# A nanobody against a Bacteroidota sorting-domain protein

## The starting design

The target is a secretion system C-terminal sorting domain-containing protein from Bacteroidota, possibly a single domain of it. All structures here are computed, and each mutation's effect comes from comparing modelled interfaces, with nothing measured.

Target sequence: MLHVFPNPANQYVVNAYKLDKEGELSIVSQDGRIVHTQIINPGQNQVVVRVNYLTSGIYVARMVEGKKVHSTKFTVK

Starting nanobody: QVQLQESGGGLVQAGGSLRLSCAASGSISSYYLMTWYRQAPGKQREWVATMNSGGYTNYASSVEGRFTLSRDNAKNTVYLQMNSLKPEDTAVYYCNLNQGRGRYWGQGTQVTVSS

Folding the sequences together gives this model.
């Protein structure tokens, strides 16, 4: 489970998630570049990522937990 | 292709400061993310801060306002300035470079904050 809000985002995107073990959250641009990455842990249910430096457009929030991958799109204004 | 070397760890009293360095050598892309993580014994690995190749930074809430990323492009080195250190900052600190086609880890540097 991975939800992102607000959508569209301008300053921040909140990534609400549920994990059973250590995972990795990435923000990926339309051209496939990873513009942010961090480890995320099951002890937290959400992380806030600053996005105000990103160009406007469509991005993918991607959460990887072992072999499991969850993705959701969002727009940066 | 890329080697990372952390340095600057040590023992410091609470309220003190340390500056960690992550020096990179080898073939470094124009697009990269340099990230600091930390892990204390018996605890989960924790994200600390990330800087992209354009110099933009994100920090974990637990360190924001106390820790600052900077870099020296001539030396291919990213620094983590750690101020107002607390015992809960005690951990091995690792740097990580992600440049799309490769991910590279340093071996870590110990930071110990005594009360």
């Amino acid at each position: 489970m991975l939800h992102v809000f607000p959508n569209p985002a301008n300053q921040y995107v909140v990534n609400a998630y549920k994990l059973d073990k250590e995972g990795e959250l990435s923000i990926v641009s339309q051209d496939g570049r990873i513009v942010h990455t961090q480890i995320i842990n099951p002890g937290q249910n959400q992380v806030v990522v600053r996005v105000n430096y990103l160009t406007s457009g469509i991005y993918v929030a991607r959460m990887v937990e072992g072999k499991k991958v969850h993705s959701t799109k969002f727009t940066v204004k | 292709q890329v080697q990372l070397q952390e340095s600057g760890g040590g023992l410091v009293q609470a309220g003190g400061s340390l500056r960690l360095s992550c020096a990179a050598s080898g073939s470094i892309s124009s697009y990269y993310l340099m990230t600091w993580y930390r892990q204390a014994p018996g605890k989960q690995r924790e994200w600390v801060a990330t800087m992209n190749s354009g110099g933009y930074t994100n920090y974990a809430s637990s360190v924001e306002g106390r820790f600052t990323l900077s870099r020296d492009n001539a030396k291919n080195t990213v620094y983590l300035q750690m101020n107002s250190l607390k015992p809960e900052d005690t951990a091995v600190y690792y740097c990580n470079l992600n440049q799309g086609r490769g991910r590279y880890w340093g071996q870590g540097t110990q930071v110990t904050v005594s009360s």

Numbering runs sequentially along each chain, not by an antibody scheme, and mutations always refer to the binder.

The nanobody sits against a target strand using both loops and framework. In CDR1, Y31 rests on target R33, and L33 covers target I34 through T37. Framework Y37 and R45 meet target I39, Q44 meets target N41, and W47 lies on target H36 and Q38. In CDR2, T50 and N58 hydrogen-bond to the target backbone, while Y56 leans on target Y53. Binder R45, E64 and R103 form salt bridges with target E22, R50 and E24, respectively.

## CDR2 and the target strands

The first mutant, Y56I, replaces the ring that lies against target Y53. It is predicted to be tolerated, and the starting design remains the running best. Isoleucine still touches Y53. Binder Y37 gains a hydrogen bond to the backbone of target I39, while T50 and N58 lose their backbone bonds and N58 leaves target H36, so the changes may offset one another.

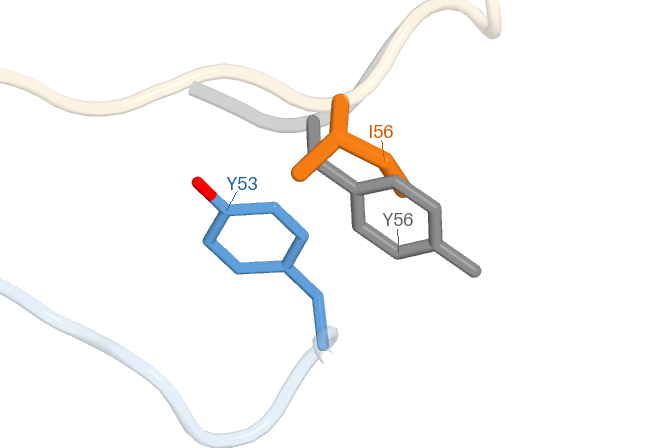
Y56I beside target Y53, with the old side chain gray, the new one orange and target residues blue. In every panel, a dashed line is a polar contact in that particular model; the text counts only contacts that most of the models share.

T50S+T57D+R103E alters the threonine bonded to the backbone of target T37, a threonine grazing target R50, and the arginine paired with target E24. The result is a large predicted loss, with no reliable binding pose. Placing a glutamate opposite E24 is a plausible cause, though the three effects cannot be separated.

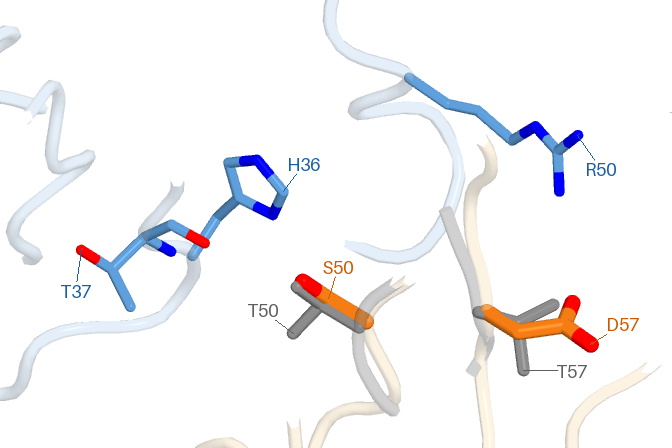
T50S and T57D overlaid on the earlier pose, with target H36, T37 and R50.

Y56P also removes the ring from target Y53. It is predicted to be advantageous and becomes the running best. Proline makes no lasting target contact, binder Y37 bonds to the backbone of target I39, and E64 loses its salt bridge. These contacts do not explain the gain, although proline may favor a useful loop shape.

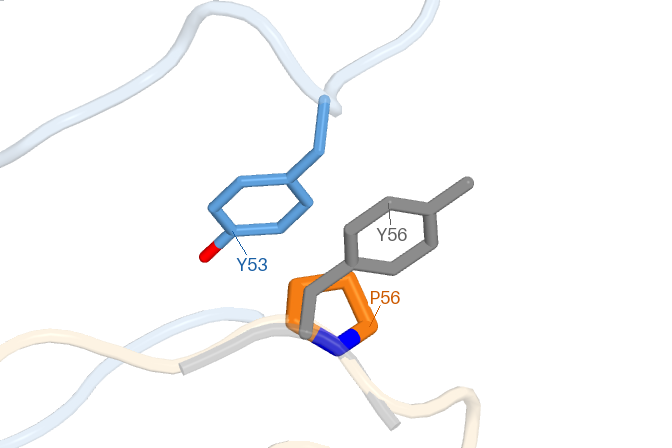
Y56P with target Y53.

T50V+P56I+N58D changes that proline and the residues bonded to the backbone at target T37 and R50. This is predicted to be severely damaging. I56 reaches target Y53, but V50 only brushes target H36, and D58 touches R50 without the hydrogen bond. Binder Y31 also loses a bond to the backbone of target I34. Neither valine nor aspartate normally donates a side-chain hydrogen bond, which may account for much of the loss.

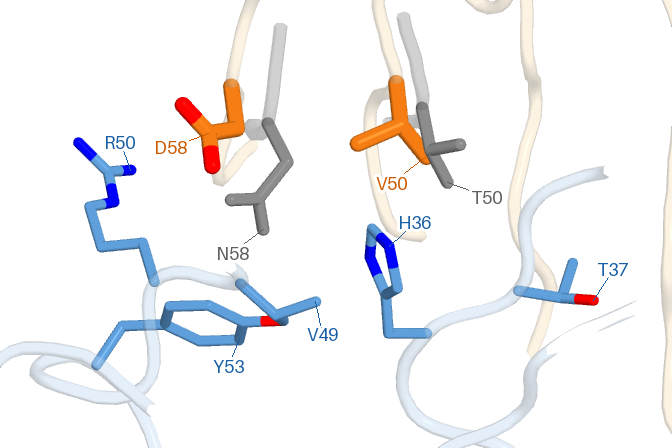
N58D and T50V among target H36, T37, V49, R50 and Y53.

## CDR1 at target R33, together with CDR2

In the running best, Y31 lies on target R33 and bonds to the backbone of target I34. Y31R brings a predicted loss. The arginine still touches R33 but puts like charges close together. That repulsion, and perhaps the missing I34 bond, seems to outweigh a new bond from binder N52 to the backbone of target V35.

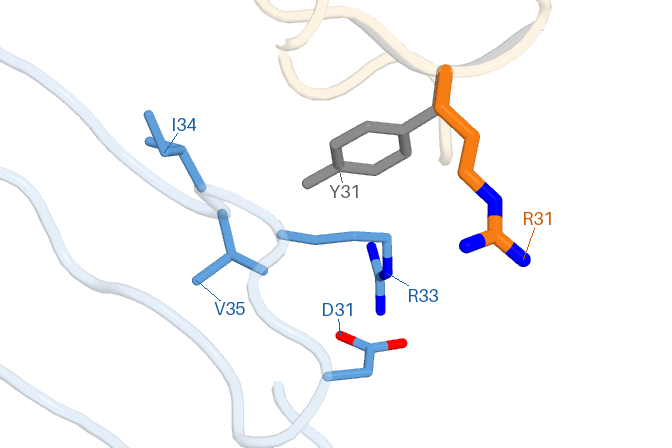
Y31R with target D31, R33, I34 and V35.

Y31E+T50D+N58S replaces the side chains bonded to the backbone at target I34, T37 and R50. A large loss is predicted, and the complex has no dependable pose. Glutamate could in principle suit target R33, but any benefit is probably overwhelmed by disturbing those bonds together.

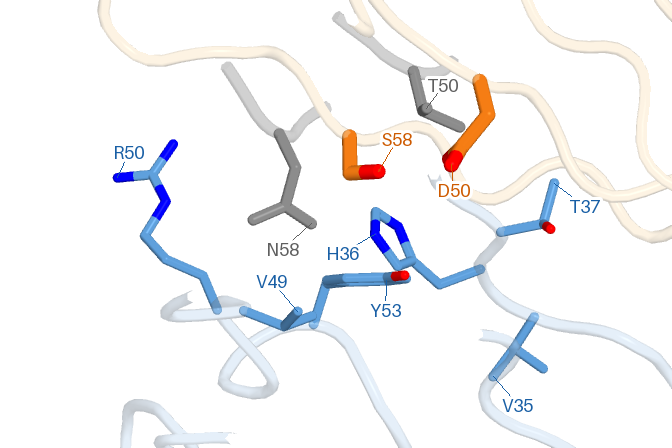
N58S and T50D near target H36, T37, R50 and Y53.

Y31W+P56V+N58G changes the tyrosine on target R33, the proline without a steady partner, and the asparagine against target H36 and R50. It is predicted to be highly damaging, leaving the binder's placement uncertain. Glycine removes the side chain at 58 entirely, a likely cost, but the other mutations may contribute.

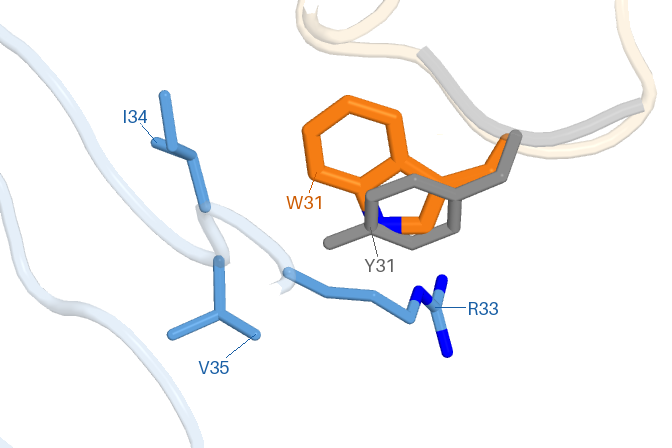
Y31W beside target R33, I34 and V35.

P56Y+T57A+N58Q restores the tyrosine, replaces a threonine whose backbone now bonds to target R50, and lengthens the amide against target H36 and R50. The combination gives a predicted gain and is carried forward. Y56 lies on target Y53 and hydrogen-bonds to target N52, while Q58 keeps the asparagine's contacts. A57 has no steady partner, and binder Y37 loses its bond to target I39. The longer amide may let the loop settle where Y56 can reach N52, though no single mutation can be credited.

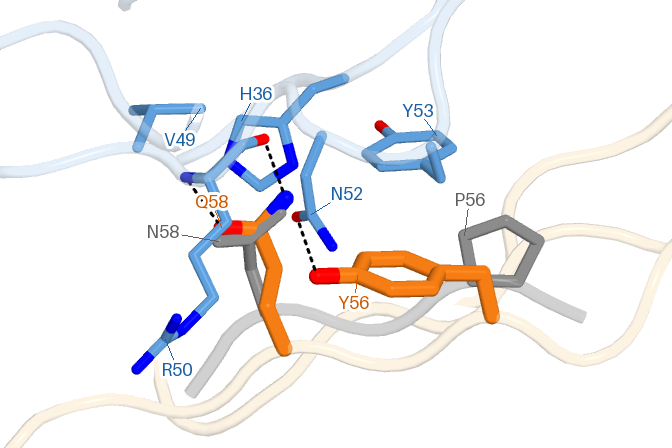
N58Q and P56Y with target H36, R50, N52 and Y53.

Q58T alone replaces the glutamine that touches target H36 and R50 and bonds to the R50 backbone. The predicted loss is large, and no convincing pose emerges. Threonine is polar too, but its short, branched side chain probably cannot reproduce the amide's reach and geometry.

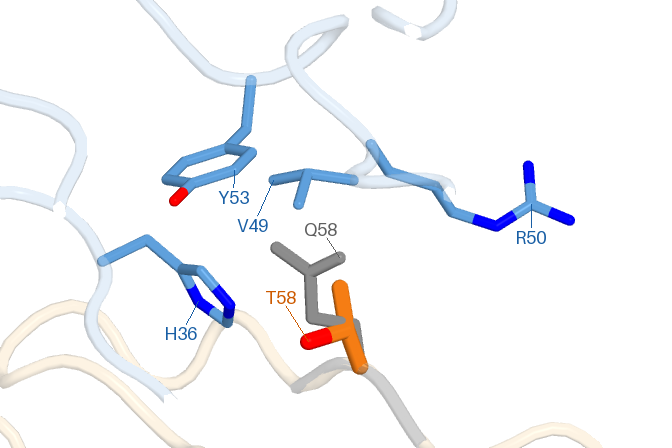
Q58T overlaid on the earlier pose, with target H36, V49, R50 and Y53.

Y31N exchanges the ring on target R33, along with its bond to the I34 backbone, for a small amide. It is predicted to be tolerated, and the running best stays as it is. N31 still touches R33 but lacks the bond, suggesting that neither the ring nor that bond is essential.

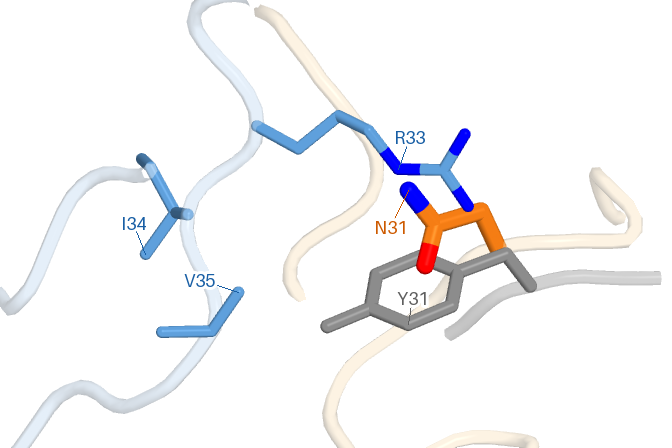
Y31N beside target R33, I34 and V35.

## The CDR1 and CDR3 contacts, and the CDR2 side

Y31I+Q58N+R103S changes the tyrosine on target R33, the amide at target H36 and R50, and the arginine paired with target E24. It is predicted to be strongly damaging. I31 touches R33 without bonding to I34, and N58 keeps the glutamine's contacts, but S103 has no steady partner. The missing salt bridge is a reasonable suspect.

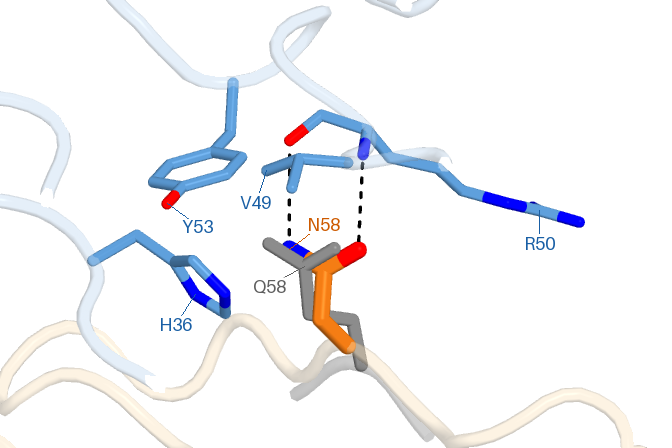
Q58N with target H36, V49, R50 and Y53.

Y31I+G54D+Q58N repeats the mutations facing target R33 and R50, keeps R103, and changes a glycine with no steady contact. This gives a predicted loss, though a smaller one. I31 again only touches R33, and D54 finds no partner. N58 adds a bond to target Y53, while Y56 loses its bond to target N52. The milder result fits a useful role for R103, although G54D clouds the comparison.

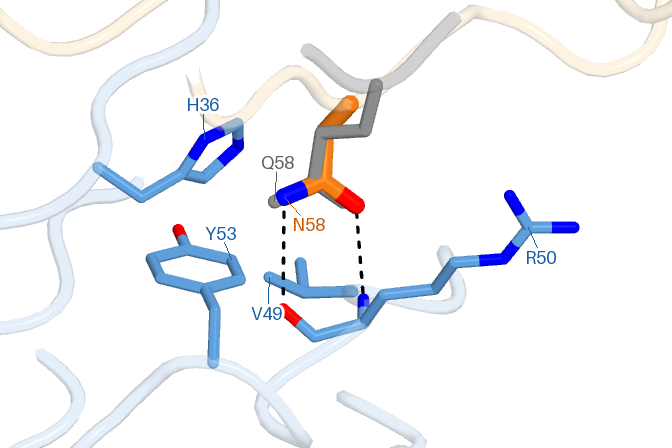
Q58N among target H36, V49, R50 and Y53.

Y31Q+Y56L+R103H replaces the tyrosine at target R33 and I34, the tyrosine at target N52 and Y53, and the arginine at target E24. A large predicted loss follows. Q31 and L56 keep their packing but lose the tyrosines' hydrogen bonds, and H103 offers E24 only a hydrogen bond. Binder Y37 regains its bond to target I39, apparently too little to offset the weaker polar contacts.

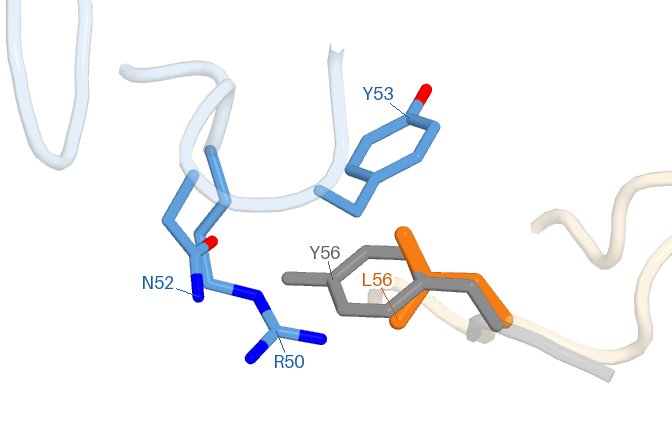
Y56L with target R50, N52 and Y53.

Y31N+Y32N+N98T changes the tyrosine on target R33, its neighbor with no steady contact, and a CDR3 asparagine grazing target I34. The mutant is predicted to be advantageous and becomes the running best. N31 only skims R33 and N32 has no steady partner, but T98 settles against target T37. Binder T50 now touches target H36, W105 meets target I39, and Y37 bonds to the I39 backbone. Since Y31N alone is neutral, the gain probably involves the other mutations, perhaps through closer seating on the strand.

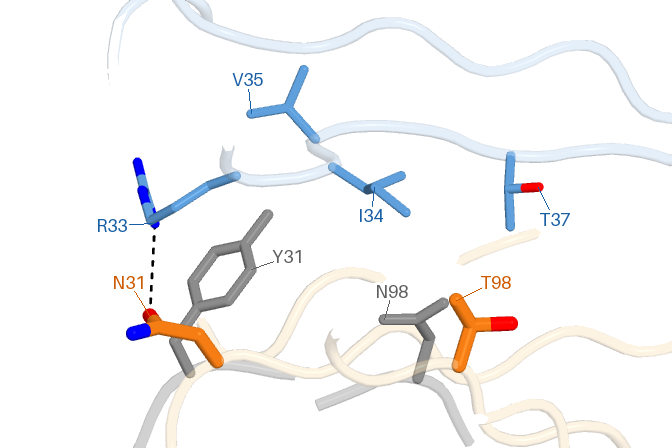
Y31N and N98T with target R33, I34, V35 and T37.

## CDR2 and CDR1 around target H36

N31T+Y56F+Q58A alters the light contact with target R33, the hydroxyl bonded to target N52, and the amide at target H36 and R50. It is predicted to be very damaging. T31 rests on R33 and F56 on target Y53, but A58 only brushes H36, and binder T50 loses its contact with H36. Removing the hydrogen bonds at both 56 and 58 is the likely cause.

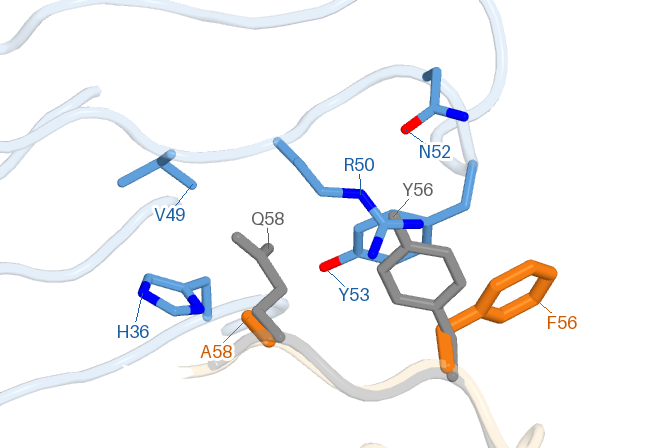
Y56F and Q58A with target H36, R50, N52 and Y53.

N52T+Y56F+Q58M changes the binder asparagine that grazes target Y53, along with the side chains bonded to target N52 and R50. The prediction is a large loss, without a trustworthy pose. Methionine has roughly glutamine's length but no amide, so filling the space may be insufficient, though the other mutations share suspicion.

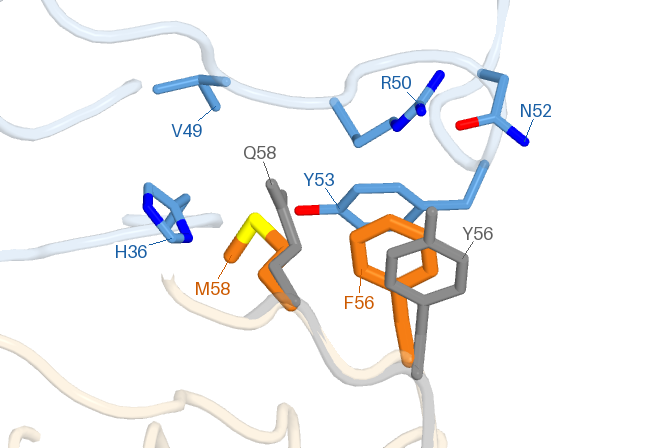
Q58M and Y56F overlaid on the earlier pose, with target H36, R50, N52 and Y53.

N31S+L33I+T50R changes the residue skimming target R33, the leucine spanning target I34 through T37, and the threonine at target H36 and T37. This is predicted to be severely damaging, and the binder finds no well-defined position. A long, charged arginine probably fits poorly in the threonine's space, and isoleucine's branching may also disturb the packing.

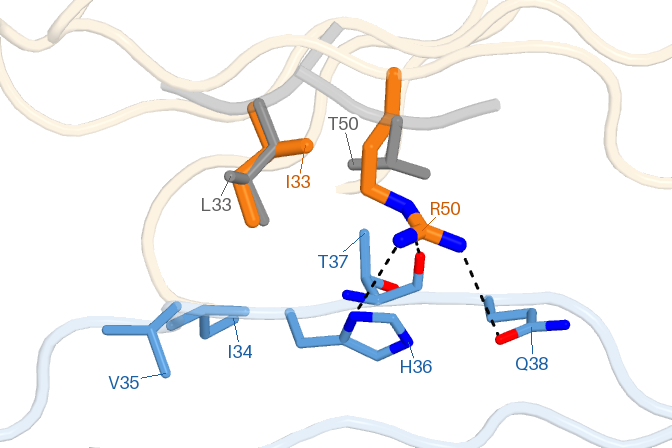
L33I and T50R along target I34, V35, H36, T37 and Q38.

Q58Y puts a ring in place of the amide that meets target H36 and R50. The predicted loss is large. Y58 lies against target Y53 instead, and N31 touches target R33 more fully. Binder T50 loses its contacts with target H36 and T37, and Y56 its bond to target N52, suggesting that the bulky ring displaces CDR2.

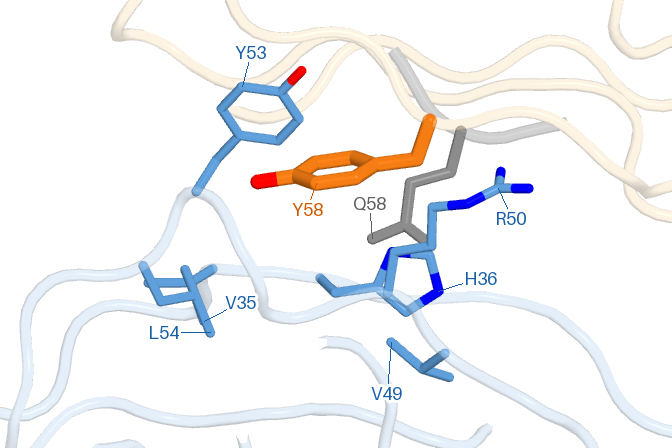
Q58Y with target V35, H36, R50, Y53 and L54.

## What this target wants

The best design overall carries Y31N+Y32N+T57A+N58Q+N98T. It shows a large predicted gain over the start, and its interface is modelled with confidence.

Final nanobody: QVQLQESGGGLVQAGGSLRLSCAASGSISSNNLMTWYRQAPGKQREWVATMNSGGYAQYASSVEGRFTLSRDNAKNTVYLQMNSLKPEDTAVYYCNLTQGRGRYWGQGTQVTVSS

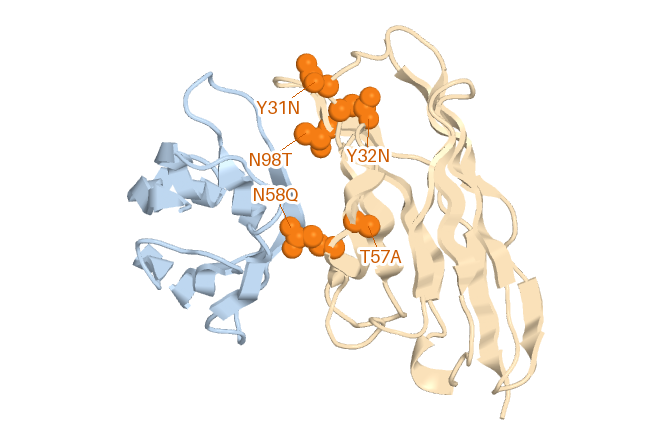
The whole final complex, target pale blue and binder pale orange, with side chains that differ from the start as orange spheres.

The predictions favor a binder that packs closely along the target from I34 to I39. Binder L33, Y37, W47, T98 and W105 cover this stretch, while Q44 meets target N41 and R45 pairs with target E22. The framework contacts are never mutated, so their individual value is unknown.

The clearest preference is for an amide at binder 58, glutamine in the best design, touching target H36 and bonding to the R50 backbone. Threonine and tyrosine are each predicted to be very damaging there. The predictions also favor threonine at 50 for the backbone of target T37, and arginine at 103 opposite target E24, although both are changed only in combinations. Position 56 depends on context: proline is favored in the starting loop, while the best design uses a tyrosine that reaches target N52 and Y53. Position 31 accepts a small neutral amide.

The predictions argue against a positive charge next to target R33, against removing the charge that faces target E24, and against trading the backbone hydrogen bonds at binder 50 and 58 for packing alone.